Substitutions in a nanobody designed against shikimate kinase

A leucine, next to a proline in a short helical stretch, lies in the middle of this site on shikimate kinase from Verrucomicrobiae. The binder is a nanobody, numbered sequentially along its chain rather than by an antibody scheme. All structures and binding effects described here are computed predictions, not measurements.

Target sequence: MAQATAAENASDTPPNQGRRRNLVLIGFMGTGKSSVGRRVAESLGFQFVDTDQMVIKYAGKSIAQIFADEGEERFRELETEALRRCTLADGQVIATGGGIVTQPRNHGLLQLAGHVVWLTAKPDTVLDRVSRNHDRPLLQTDDPLATIRDLYASRVELYRACAAEEIDTTNLSLEETAHGLSESARIALG

Starting binder: QVQLQESGGGLVQAGGSLRLSCTYSGQTSSIFAIGWFRQAPGKERETVATITLSTGRTQYADAVKGRFTISRDNAKDTVYLEMNSLKPEDTAVYYCASAPKYSDDLGFYNWGQGTQVTVSS

Each variant is built on the running best, initially the starting binder, and compared with it. Substituted residues always belong to the binder.

Variant 1. Phenylalanine 32 to threonine in CDR1 is paired with alanine 99 to valine in CDR3. Phe32 rests against target Leu138, Asp150 and Leu151, while Ala99 grazes Leu138. The pair is predicted to impair binding and is dropped. No reliable complex emerges, and the two effects cannot be separated.

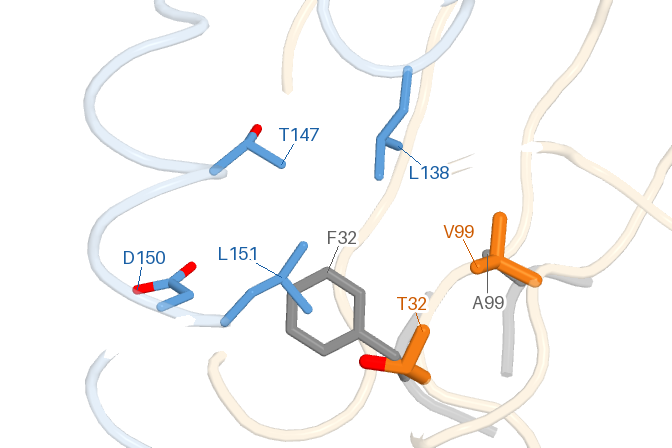
Phenylalanine 32 to threonine and alanine 99 to valine near target Leu138 and Leu151, with old side chains gray, new ones orange and target residues blue. The close-ups each come from a single predicted structure, whose polar contacts are dashed; the text follows the consensus of the predictions, so the two can differ.

Variant 2. Phenylalanine 32 to valine alone replaces the ring that touches target Leu138, Asp150 and Leu151. Predicted affinity worsens, and Phe32 stays. The binder's placement becomes uncertain. Valine is nonpolar but short, which suggests that this position needs reach as well as hydrophobicity.

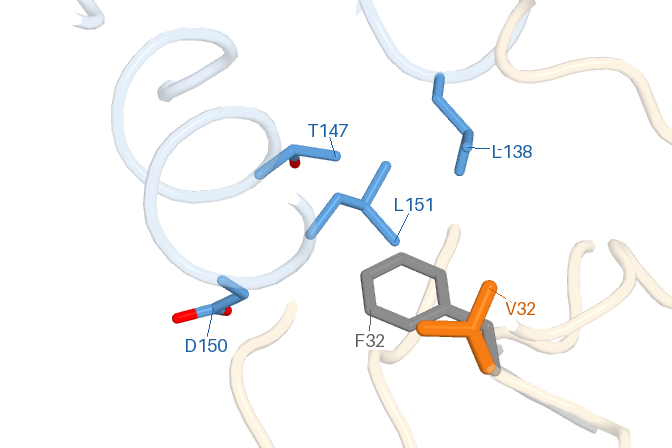
Phenylalanine 32 to valine, with target Leu138, Thr147, Asp150 and Leu151.

Variant 3. Tyrosine 102 to serine and serine 103 to valine alter CDR3. Tyr102 lies against target Thr102, and the backbones of Tyr102 and Ser103 hydrogen-bond to target Arg76 and Arg155, respectively. The modelled interface is likely better than that of the running best, and both substitutions are kept. Ser102 hydrogen-bonds to target Glu72, and Val103 meets target Phe67 and Phe75. Binder Asp104 shifts toward target Met29 and away from the like charge of target Asp52. Nonpolar cover for the aromatic rings, the new hydrogen bond and reduced repulsion may all contribute.

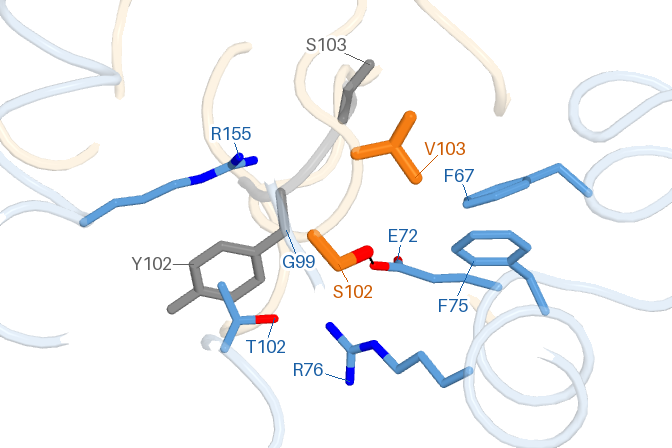
Tyrosine 102 to serine and serine 103 to valine, with target Phe67, Glu72, Phe75 and Arg76.

Variant 4. Phenylalanine 32 to histidine changes a ring that now contacts target Leu138, Thr147, Asp150 and Leu151. Predicted affinity is greatly diminished versus the running best, so the substitution is discarded. No dependable binding mode is found. A smaller, more polar ring is presumably a poor partner for the leucines.

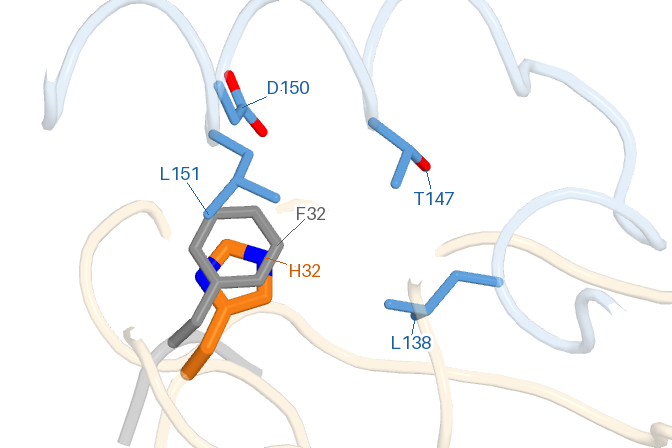
Phenylalanine 32 to histidine, with target Leu138, Thr147, Asp150 and Leu151.

Variant 5. Phenylalanine 32 to glutamine accompanies serine 102 to glutamate. Phe32 covers the target patch around Leu151, and Ser102 hydrogen-bonds to target Glu72. With both substitutions, the complex is expected to form far less readily, and neither is kept. The binder has no well-defined position. Glutamine would bring an amide to a largely nonpolar patch, and glutamate a negative charge near Glu72, so either could be responsible.

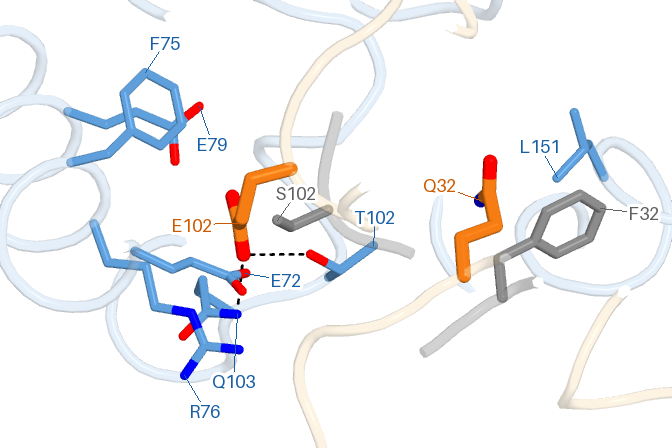
Serine 102 to glutamate and phenylalanine 32 to glutamine, with target Glu72, Arg76, Glu79 and Leu151.

Variant 6. Phenylalanine 32 to lysine puts a flexible, charged side chain where the ring meets target Leu138, Thr147, Asp150 and Leu151. This is predicted to impair binding severely, and Phe32 remains. The model settles on no trustworthy arrangement. Any attraction to Asp150 apparently fails to replace a broad nonpolar face.

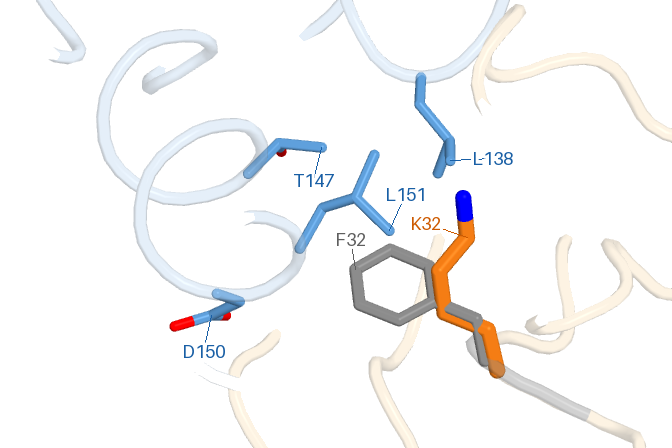
Phenylalanine 32 to lysine, with target Leu138, Thr147, Asp150 and Leu151.

Variant 7. Phenylalanine 108 to proline replaces a CDR3 ring lying against target Pro137 and Leu138. Computed affinity improves, and the variant becomes the running best. Pro108 touches Pro137, while binder Leu106 gains contact with target Leu151 and binder Tyr109 with target Ile63. Binder Phe32 loses Leu138, and binder Thr47 loses its hydrogen bond to target Gln140. The compact, rigid proline may shape the loop so that its neighbors fit better.

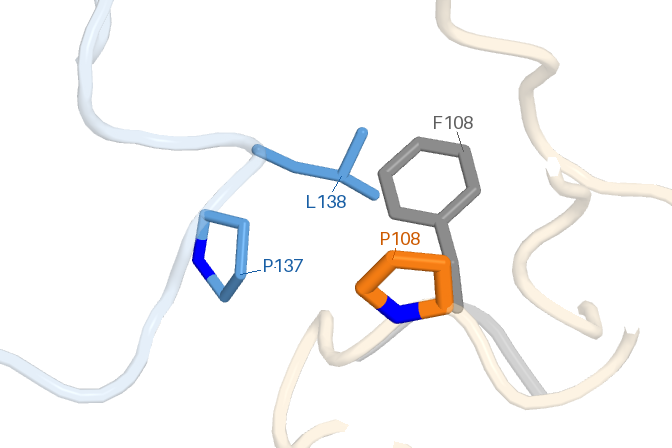
Phenylalanine 108 to proline, with target Pro137 and Leu138.

Variant 8. Glutamine 59 to isoleucine in CDR2 comes with tyrosine 109 to methionine in CDR3. Gln59 hydrogen-bonds to target Thr141, Thr147 and the backbone of Asp143, while Tyr109 lies on target Ile63, Ala64 and Phe67. The predicted interface is likely far worse than that of the running best, and the pair is rejected. No credible complex is obtained. Isoleucine cannot make the amide's hydrogen bonds and methionine lacks the flat ring, but their separate costs are unknown.

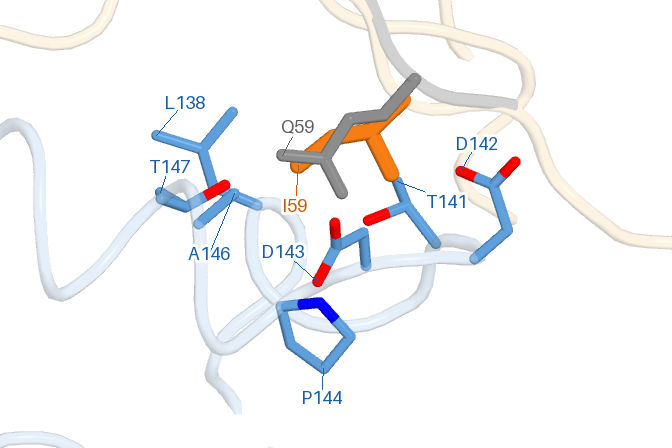
Glutamine 59 to isoleucine, laid onto the earlier design's pose, with target Thr141, Asp143 and Thr147.

Variant 9. Glutamine 27 to leucine and phenylalanine 32 to arginine both fall in CDR1. Gln27 only brushes target Glu73, whereas Phe32 contacts target Thr147, Asp150 and Leu151. Affinity is predicted to fall below that of the running best, which stands. Leu27 grazes target Arg76, and Arg32 keeps only Leu151, forming no salt bridge with Asp150. Binder Leu106 also loses target Leu138. Reduced packing at position 32 would fit the earlier variants, although Leu27 may share the cost.

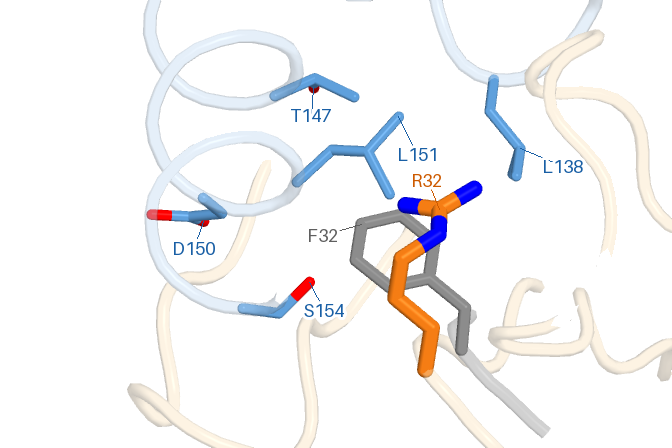
Phenylalanine 32 to arginine, with target Thr147, Asp150, Leu151 and Ser154.

Variant 10. Glycine 107 to tyrosine adds a side chain where CDR3 makes only glancing contact with target Pro137. With this substitution, the complex is expected to form more readily, and Tyr107 is carried forward. It packs against Pro137, while binder Gln1 loses contact with target Gly71. The gain may come from covering the proline or from replacing a flexible glycine.

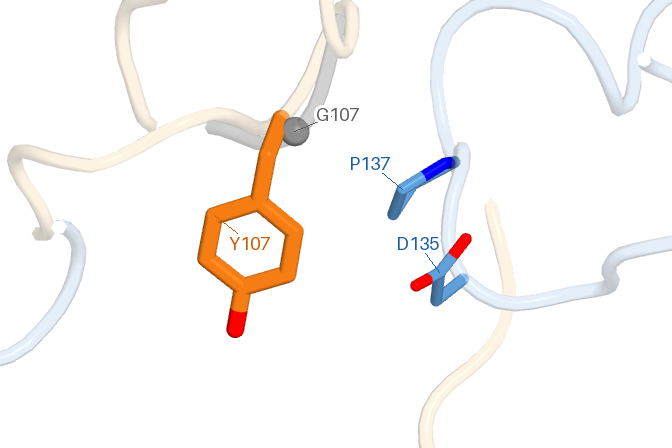
Glycine 107 to tyrosine, with target Asp135 and Pro137.

Variant 11. Threonine 50 to histidine in CDR2 is combined with aspartate 105 to serine in CDR3. Thr50 touches target Leu138, and the Asp105 backbone hydrogen-bonds to target Arg136. The pair is predicted to improve binding, and both are kept. His50 hydrogen-bonds to the Leu138 backbone and packs against Leu138 and target Thr147. Ser105 gives up the Arg136 bond and only skims target Met29. Binder Phe32 regains Leu138, and the binder's Val103 backbone bonds to target Arg155. Histidine's contacts offer a plausible explanation, but this variant cannot divide the credit.

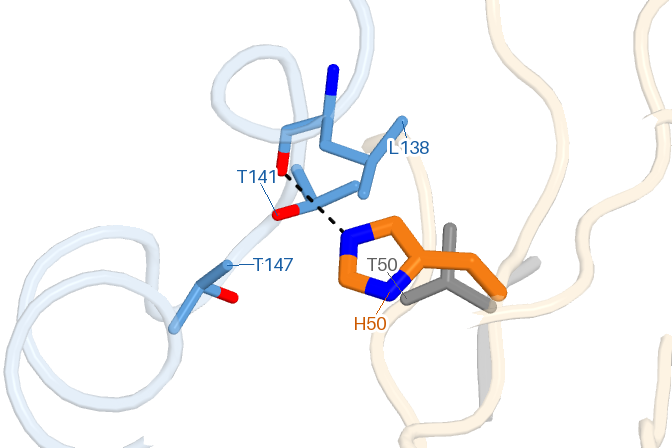
Threonine 50 to histidine, with target Leu138, Thr141 and Thr147.

Variant 12. Tyrosine 107 to glutamate exchanges the ring on target Pro137 for an acidic side chain. Predicted affinity is roughly maintained, and the running best keeps Tyr107. Glu107 also packs against Pro137. The advantage over glycine therefore seems to come from having a side chain here, which need not be aromatic.

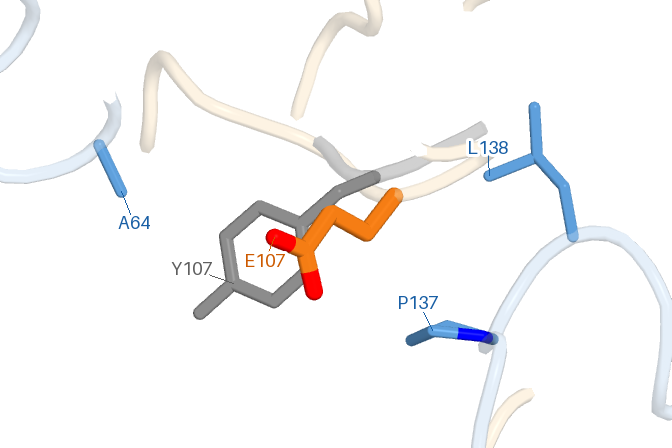
Tyrosine 107 to glutamate, with target Ala64, Pro137 and Leu138.

Variant 13. Alanine 99 to methionine enlarges a CDR3 residue that now sits against target Leu138. The modelled interface is likely worse than that of the running best, so Ala99 stays. Met99 touches Leu138, but binder Leu106 no longer does. The longer side chain may simply displace a useful neighbor.

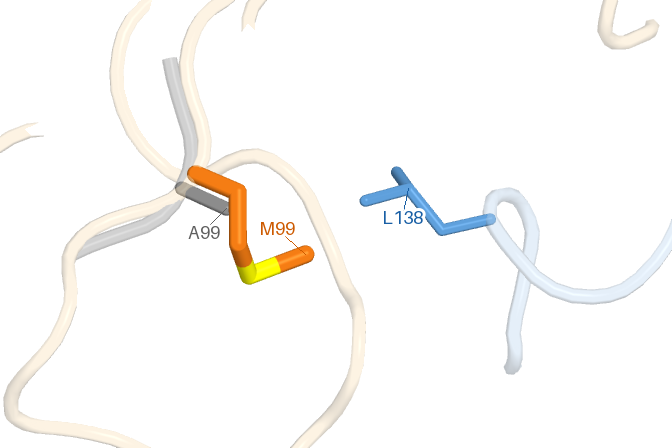
Alanine 99 to methionine, with target Leu138.

Variant 14. Alanine 33 to methionine lengthens a CDR1 residue that scarcely reaches target Leu138. Expected affinity is diminished versus the running best, and Ala33 is retained. Met33 packs against Leu138, and binder His50 gains target Thr141. However, binder Phe32 loses Leu138, binder Phe37 loses target Pro137, and binder Ser30 loses its hydrogen bond to target Glu72. Added bulk here appears to unsettle the surrounding fit.

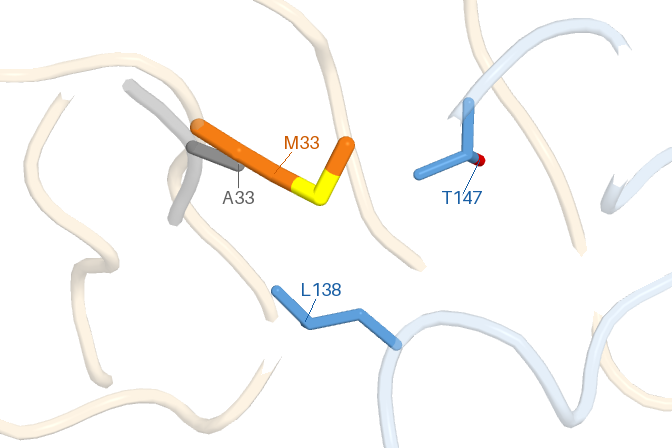
Alanine 33 to methionine, with target Leu138 and Thr147.

Variant 15. Histidine 50 to valine replaces the ring that hydrogen-bonds to the target's Leu138 backbone and touches Leu138 and Thr147. With valine, the complex is predicted to form less readily, and His50 stays. Val50 contacts target Leu138 and Thr141 but cannot make that hydrogen bond. Binder Phe32 loses Leu138, and binder Gln59 loses its bond to the target's Asp143 backbone. Histidine's reach and hydrogen bonding thus seem useful in their own right.

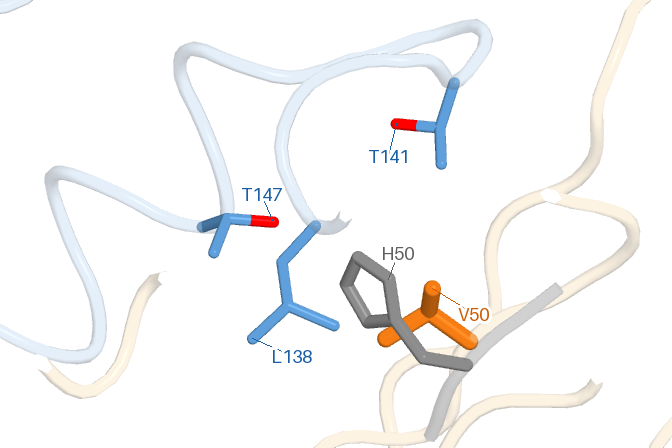
Histidine 50 to valine, with target Leu138, Thr141 and Thr147.

The overall best design is variant 11, which carries the substitutions His50, Ser102, Val103, Ser105, Tyr107 and Pro108. Its interface is modelled with confidence, and its predicted binding is far better than that of the starting binder.

Final binder: QVQLQESGGGLVQAGGSLRLSCTYSGQTSSIFAIGWFRQAPGKERETVAHITLSTGRTQYADAVKGRFTISRDNAKDTVYLEMNSLKPEDTAVYYCASAPKSVDSLYPYNWGQGTQVTVSS

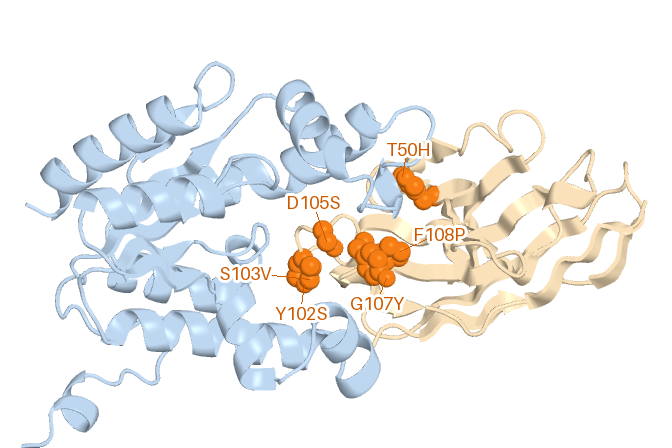
The final complex, with the target pale blue, the binder pale orange and side chains that differ from the start as orange spheres.

The predictions favor a close, mostly nonpolar fit around target Pro137, Leu138 and Leu151. On the binder, this means phenylalanine at 32, a hydrogen-bonding histidine at 50, a compact proline at 108, and a side chain at 107, where tyrosine and glutamate serve about equally. Binder Leu106, never varied, also packs here. At the target's Phe67 and Glu72 helices, the favored combination is a small polar serine at binder position 102 and a nonpolar valine at 103, with Tyr109 nearby. Binder Arg57, Gln59 and Lys65 supply polar contacts to target Asp150, Thr141 and Asp142, respectively, although none is tested alone.

The predictions disfavor short, polar or charged replacements for binder Phe32, valine at 50, and replacing Gln59 and Tyr109 together. They also favor keeping alanine at 33 and 99, where methionine reaches target Leu138 only at the expense of contacts that other binder residues already make.